Nanobody substitutions against a DUF1844 protein

The nanobody (VHH) covers a helical surface of a DUF1844 domain-containing protein from a Deltaproteobacteria bacterium, where a hydrophobic patch lies among charged side chains. All structures here are computed, and every effect on binding is judged from a structure prediction model's rating of the interface, with nothing measured.

Target sequence: MPEAEASPASNDTQAQPQETQAFKAFSQGREAAPEITFSTFVVGLSTQALVHLGELPDPHTNQPAADLSAAQQLIDIIAMLEQKTRGNLDRDEQTMLEAILFELRMKYVERARH

Starting nanobody: QVQLQESGGGLVQAGGSLRLSCAASGNTPIFYVYGWYRQAPGKERELVASISSKGNSNYADSVKGRFTISRDNAKNTVYLQMNSLKPEDTAVYYCAALENPDDDNPSDPDPWEAYWGQGTQVTVSS

A model of the two together, with the target as the first chain:
């Protein structure tokens, strides 16, 4: 059970940065670091897949670097996560996962036909 | 030879409603996922809504609460009910479908197939 709501401490009276969770955000130069959740993990994987599909530039080289084999592997990883988590996702997680897989597969198929 | 054909587009006043339909023809299975995409002039195509074979649906934030996707597997048809339309909903709307036509072929580990309709224009006047 992912607990996005487990972060309700966002508005508690606890003068936030006790250097606990907010240590990473000690840089303060950015909004609080996103909570690590199933959803943020899958979004990260999907972003990497989009780089390999040529939809985003490679952040390391800042150049297009399509790699359909790598994209396929990432899509397969996300599909495996869907299978392993069946019955254990909340509604928002399930709908996000299905939408991500749908879009990635649509883009992959279009790219692979060329 | 699967074909998708949209209908139901047109011109409507802001605040109005339209219902789009997309019928699949040919020797079609029950598709794994249907989706509706839209593309406004000068913009990239975006996913508006999708619905799986189990009936689970997903929506873009910009349309949540106003649009409803549904499917009728017996008719091989997907629908998009669009309520409370705004001028920014003006676009060509495309039906899309994804299927896995041959899951008993071990030599093709990723046999997904994608299909697109021709698009139907929706214009929302202010």
């Amino acid at each position: 059970m992912p607990e996005a709501e487990a972060s309700p401490a966002s508005n508690d009276t606890q003068a936030q940065p006790q250097e606990t969770q907010a240590f990473k955000a000690f840089s303060q130069g950015r909004e609080a670091a996103p909570e690590i959740t199933f959803s943020t993990f899958v979004v990260g994987l999907s972003t990497q897949a989009l780089v390999h599909l040529g939809e985003l530039p490679d952040p390391h080289t800042n150049q297009p670097a399509a790699d359909l084999s790598a994209a396929q592997q990432l899509i397969d990883i996300i599909a495996m996560l869907e299978q392993k988590t069946r019955g254990n996702l909340d509604r928002d997680e399930q709908t996000m996962l299905e939408a991500i897989l749908f879009e990635l597969r649509m883009k992959y198929v279009e790219r692979a036909r060329h | 030879q699967v074909q998708l054909q949209e209908s139901g587009g047109g011109l409507v006043q802001a605040g109005g409603s339209l219902r789009l339909s997309c019928a699949a023809s040919g020797n079609t299975p029950i598709f794994y996922v249907y989706g509706w995409y839209r593309q406004a002039p000068g913009k990239e195509r975006e996913l508006v809504a999708s619905i799986s074979s189990k009936g689970n649906s997903n929506y873009a934030d910009s349309v949540k609460g106003r649009f409803t996707i549904s499917r009728d597997n017996a008719k091989n048809t997907v629908y998009l009910q669009m309520n409370s339309l705004k001028p920014e909903d003006t676009a060509v709307y495309y039906c899309a479908a994804l299927e896995n036509p041959d899951d008993d072929n071990p030599s093709d580990p990723d046999p997904w197939e994608a299909y697109w309709g021709q698009g139907t224009q929706v214009t929302v006047s202010s």

Numbering is sequential along each chain and follows no antibody scheme. At the start, binder V33, Y37, L47, S50 and L98 surround target F102, while binder L98, A114 and W116 lie against target M106. Around this patch, binder N56 hydrogen-bonds to target E98, W116 to target E110, and the A114 backbone to target R113. Each step makes substitutions in the parent, meaning the best nanobody so far.

Step 1. Y32Q/D110Q replaces a CDR1 tyrosine that grazes target R105 and a CDR3 aspartate that grazes target Q72. Predicted affinity falls sharply, and the starting design remains the parent. The variant cannot be placed reliably on the target, a loss that such faint contacts do not explain.

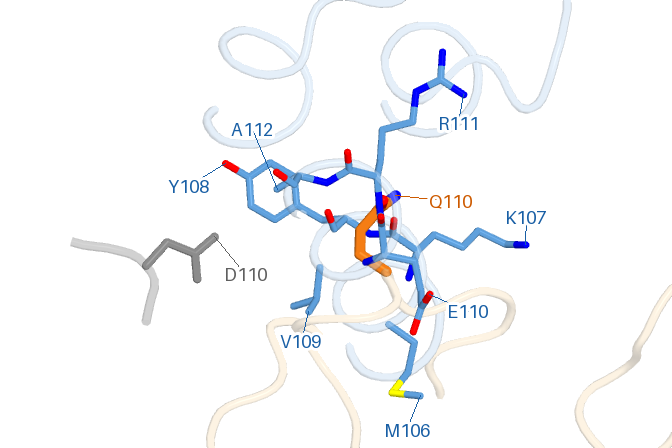
D110Q is overlaid on the parent's pose, with the old side chain gray, the new one orange and target residues, including Y108 and V109, blue. Throughout, dashed lines are the polar contacts of just the one model drawn; the text follows the consensus of the predictions, so the two can differ.

Step 2. V33F/A97F/D110L changes V33 in CDR1, which rests against target F102, and two CDR3 residues in slight contact with the target, A97 with M106 and D110 with Q72. The result is a far poorer predicted binder and is dropped. No dependable binding pose emerges. Two added phenyl rings may overfill the space around the hydrophobic patch, though no substitution is tested alone.

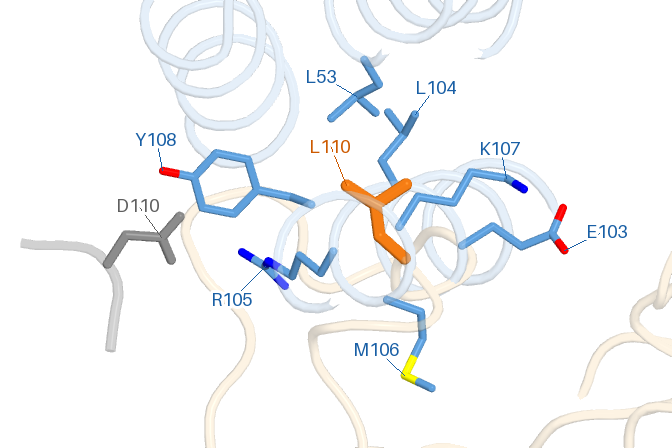
D110L is overlaid on the parent's pose, with target L53, R105 and Y108 among the residues drawn.

Step 3. S50Y/N56K/A97Q alters CDR2, where S50 lies against target F102 and N56 hydrogen-bonds to target E98, along with the CDR3 alanine at the edge of target M106. The set is expected to reduce affinity greatly, so the parent stays. The variant's position is uncertain. Lysine could in principle pair with the glutamate, but the larger residues at 50 and 97 may prevent a close approach.

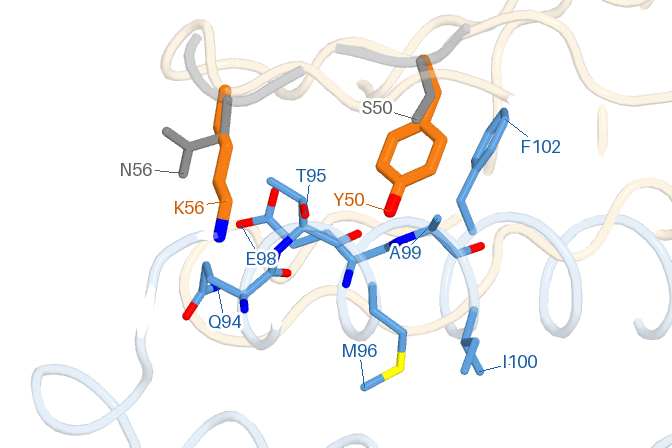
N56K and S50Y are shown on the parent's pose with target T95, E98, A99 and F102.

Step 4. Y32D/Y34W/L98P replaces two CDR1 tyrosines that brush target R105 and F102, respectively, and the CDR3 leucine nestled among target F102, R105 and M106. It is predicted to be very harmful and is not kept. There is no trustworthy pose to inspect. Proline has less hydrophobic reach than leucine and restricts the backbone, which makes it a plausible cause, although the CDR1 changes may contribute.

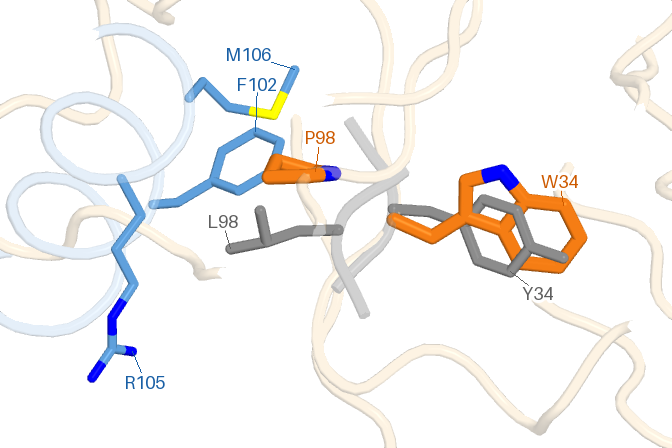
L98P and Y34W are overlaid on the parent's pose beside target F102, R105 and M106.

Step 5. Y32L/G35R/D110E changes residues that only skim the target: Y32 and G35 in CDR1, near target R105 and F102, and D110 in CDR3, near target Q72. The variant is far inferior by the score and is discarded. Its binding mode is unresolved. A long, charged arginine probably fits badly where glycine sits beside the hydrophobic patch, but its effect is not isolated.

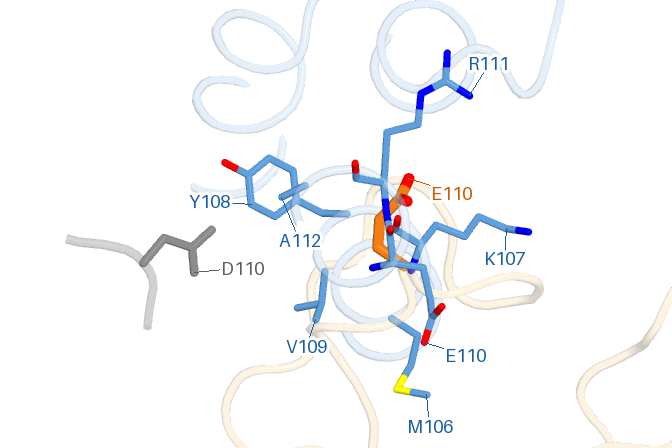
D110E appears on the parent's pose with the target stretch from M106 to A112.

Step 6. S52N/E113K replaces a CDR2 serine in light contact with target E98 and a CDR3 glutamate with no steady partner on the target. Predicted affinity falls, leaving the parent in place. Binder N52 forms a hydrogen bond to target E98, but the pose shifts and binder N56 loses its own bond to that residue. Binder K113 finds no lasting contact. One hydrogen bond seems merely to replace another, and the charge reversal may be unfavorable near target R113.

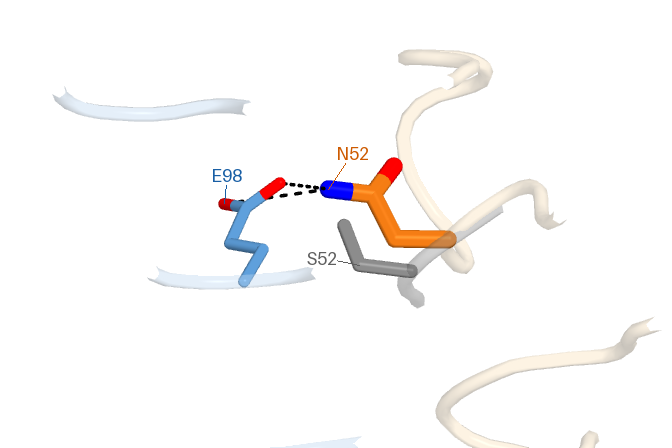
S52N is shown beside target E98.

Step 7. N58Y/D110T changes a CDR2 asparagine lying against target T95 and A99, plus the CDR3 aspartate that grazes target Q72. This pair is expected to reduce affinity severely and is set aside. No convincing complex is modelled. Tyrosine may be too bulky at 58, though every variant so far that replaces binder D110 has also fared badly.

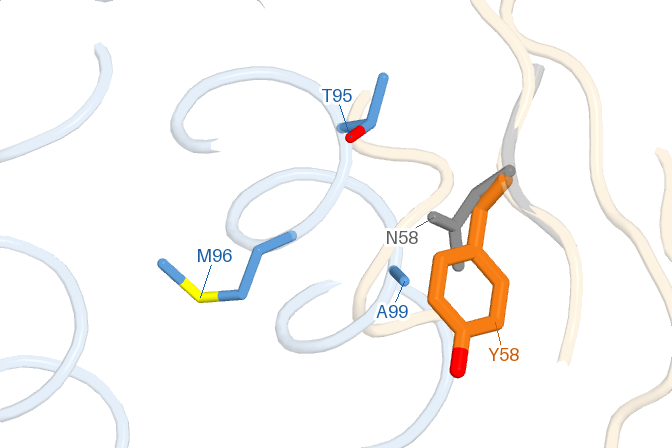
N58Y is overlaid on the parent's pose near target T95, M96 and A99.

Step 8. S52H/E113M again replaces the CDR2 serine at the fringe of target E98 and the CDR3 glutamate that lacks a steady contact. The pair is predicted to be harmless but brings no clear gain, so the parent is unchanged. Binder H52 settles against target E98, while M113 stays free of regular contact. Position 52 apparently has room for a ring, and the negative charge at binder 113 seems dispensable in this parent.

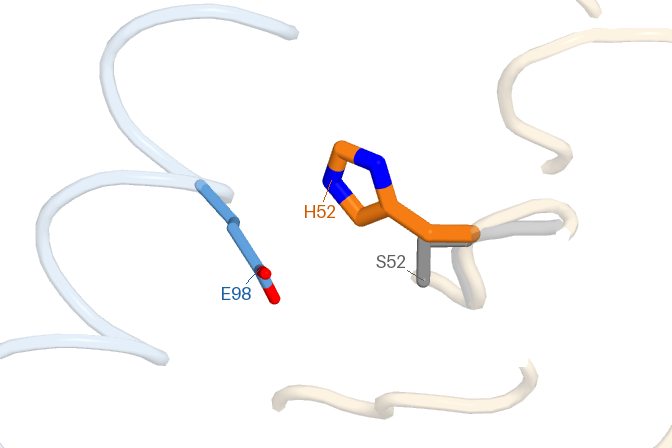
S52H is shown next to target E98.

Step 9. A96S/L98F/A114Q falls entirely in CDR3. Binder A96 skims target F102 and M106, L98 sits among target F102, R105 and M106, and A114 lies against target M106 and V109 with its backbone bonded to target R113. Predicted affinity drops steeply, and the parent is retained. The variant has no reliable pose. All three side chains grow and two become polar, which may spoil the close hydrophobic fit around target M106.

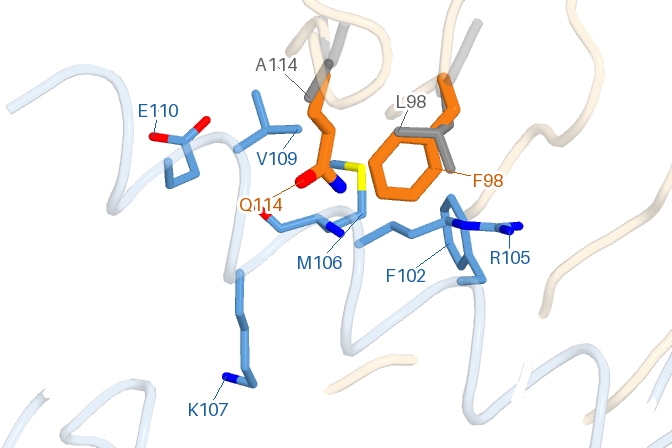
L98F and A114Q appear on the parent's pose with target F102, R105, M106 and V109.

Step 10. Y34M/S52Y/S57A changes residues with only glancing contacts: Y34 in CDR1 with target F102, and S52 and S57 in CDR2 with target E98 and T95. The variant is a better predicted binder and becomes the parent. Binder Y52 lies against target E98 and hydrogen-bonds to its backbone, whereas M34 and A57 remain marginal. Tyrosine offers both a broad ring and a far-reaching hydroxyl, a likely source of the gain, but the three substitutions cannot be separated here.

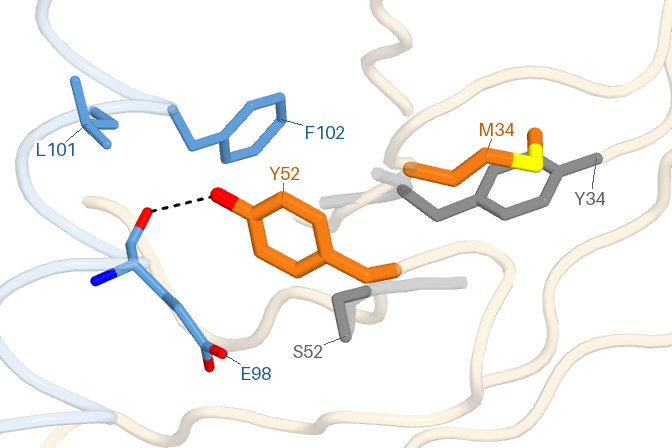
S52Y and Y34M are shown with target E98, L101 and F102.

Step 11. V33S/S107I replaces the CDR1 valine resting on target F102 and a CDR3 serine with no persistent target contact. The combination is predicted to be strongly harmful and is not carried forward. The nanobody no longer takes a well-defined position. Serine probably gives the target's phenyl ring too little nonpolar cover, although isoleucine could also disturb CDR3.

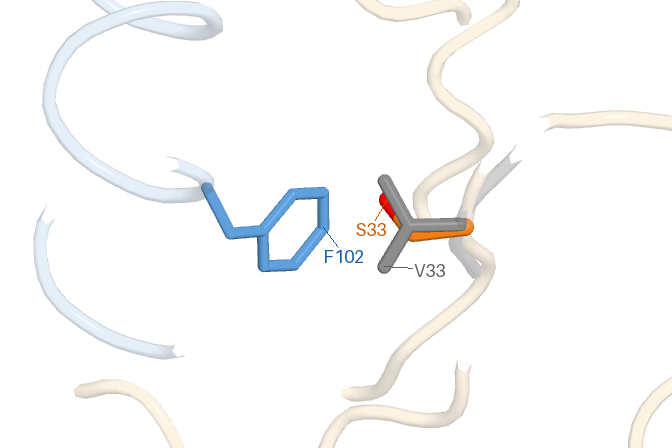
V33S is overlaid on the parent's pose beside target F102.

Step 12. Y52K/A96Y changes the CDR2 tyrosine that lies against and bonds to target E98, and the CDR3 alanine that in this parent sits against target M106. By the score it is far inferior, and the parent stands. No credible pose is found. Lysine gives up the ring and hydroxyl, while tyrosine at 96 may crowd the center of the interface.

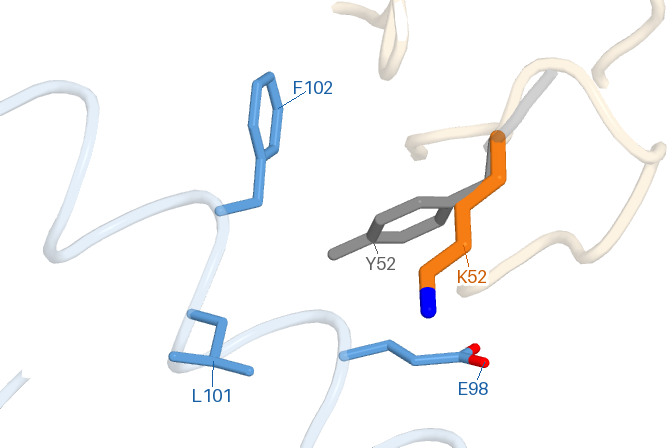
Y52K appears on the parent's pose with target E98, L101 and F102.

Step 13. S50G/N58R/L98I alters S50 and N58 in CDR2, which contact target F102 and T95, respectively, and the CDR3 leucine among target F102, R105 and M106. A large fall in predicted affinity rules it out. The new contacts cannot be assigned with confidence. Glycine and isoleucine may loosen the pocket around target F102, and arginine, like tyrosine earlier, may be too large at 58.

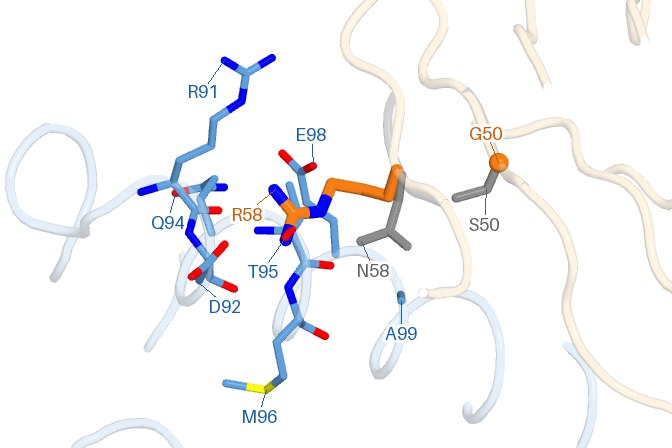
N58R and S50G are overlaid on the parent's pose near target D92, T95, E98 and A99.

Step 14. A96Y/D110P changes two CDR3 residues: A96, against target M106, and D110, which now brushes target Y108, V109 and A112. The variant is a much poorer predicted binder and is dropped. Its placement is again uncertain. Both variants containing A96Y fare badly, which is consistent with limited room there, though proline could also reshape the loop.

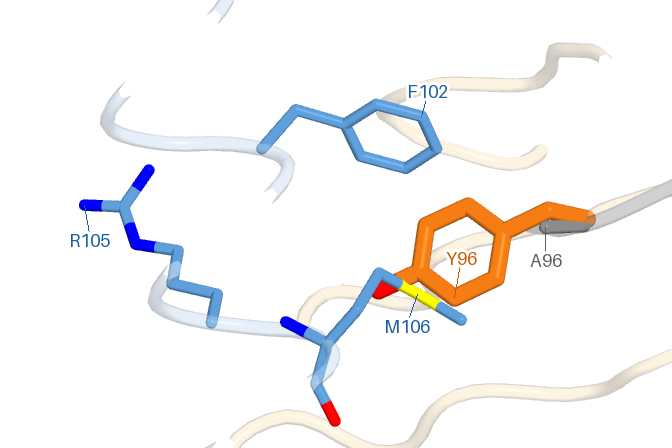
A96Y is shown on the parent's pose with target F102, R105 and M106.

Step 15. Y52M/L98I replaces the CDR2 tyrosine bonded to the backbone of target E98 and the CDR3 leucine touching target F102, R105 and M106. It is expected to reduce affinity greatly, so the parent is kept. The model settles on no reliable arrangement. Methionine cannot reproduce the hydroxyl's hydrogen bond, and isoleucine branches closer to the backbone than leucine, suggesting that hydrophobic character alone is insufficient at one or both sites.

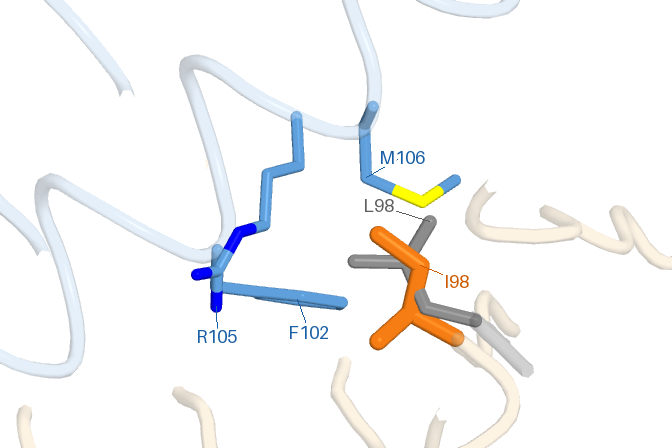
L98I is shown with target F102, R105 and M106.

Step 16. D108S/P109A changes neighbors in CDR3, an aspartate with no steady target contact and a proline that grazes target Q72. Predicted affinity rises, and this variant becomes the parent. Binder S108 lies against target Q72, makes backbone hydrogen bonds to target Q72 and D76, and also bonds to D76 through its side chain. The bonds from binder A114 to target R113 and binder W116 to target E110, seen in the starting design, return. Removing a negative charge probably eases the approach to target D76, and losing proline may let the loop adjust, but neither change is tested alone.

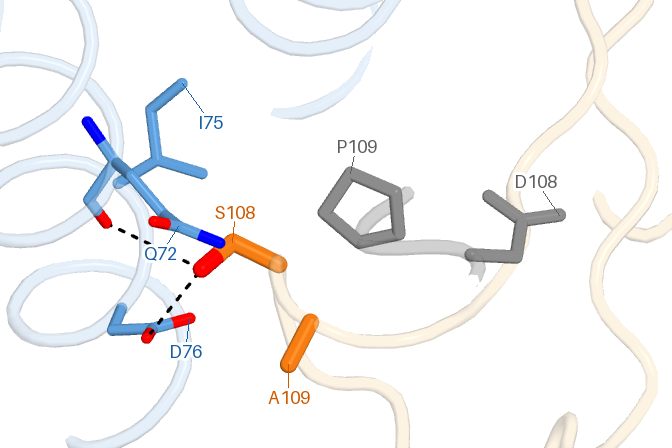
D108S and P109A are shown with target Q72, I75 and D76, with the earlier binder overlaid on the new pose.

Step 17. Y52S/N100L restores serine in place of the CDR2 tyrosine bonded to target E98 and replaces a CDR3 asparagine with no regular target contact. The pair is predicted to be very harmful and is not adopted. Binder S52 scarcely reaches target E98, while L100 rests on target R105. Binder D104 gains a backbone hydrogen bond to target Q83, and W112 meets target I75 and Y108. However, binder L47 parts from target A99, and the parent's salt bridge between binder E113 and target R113 is lost. The additions apparently fail to offset these losses and that of the tyrosine.

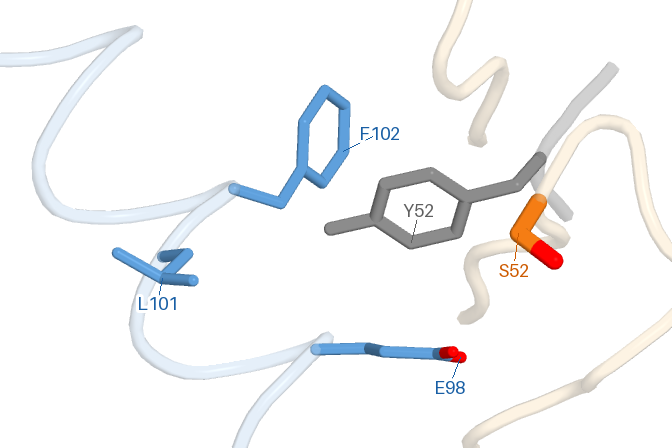
Y52S is shown with target E98, L101 and F102.

The best design overall comes from step 16 and carries Y34M/S52Y/S57A/D108S/P109A. It is a far better predicted binder than the starting nanobody, and its interface is modelled with moderate confidence.

Final nanobody: QVQLQESGGGLVQAGGSLRLSCAASGNTPIFYVMGWYRQAPGKERELVASIYSKGNANYADSVKGRFTISRDNAKNTVYLQMNSLKPEDTAVYYCAALENPDDDNPSSADPWEAYWGQGTQVTVSS

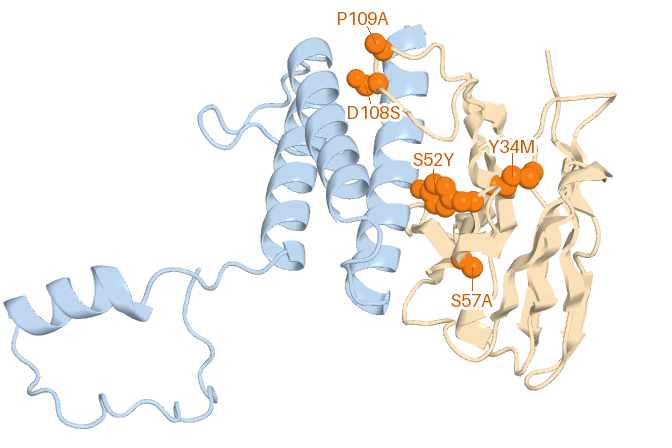
The whole final complex shows the target in pale blue and the binder in pale orange, with side chains that differ from the start as orange spheres.

The predictions favor a close, mostly hydrophobic fit around target F102 and M106. Binder V33, Y37, L47 and a small S50 enclose the phenylalanine, small A96 and A114 join aromatic W116 at the methionine, and L98 spans both. Binder W112 covers neighboring target R105 and V109.

Around that center, they favor polar groups matched to the target. In CDR2 these are tyrosine at 52 and asparagine at 56 for target E98, with a compact N58 against target T95. In CDR3 they are a small, neutral S108, followed by alanine, for target Q72 and D76. Binder N105 also bonds to target Q83, and acidic E113 pairs with target R113.

The predictions disfavor variants that add bulk at binder 33, 35, 50, 58, 96, 97 or 114, trim V33 or S50, reshape L98, or give up Y52. Variants replacing binder D110 also fare poorly, for reasons its slight contacts do not reveal. Because every step combines substitutions, these cautions apply most firmly to the combinations tried.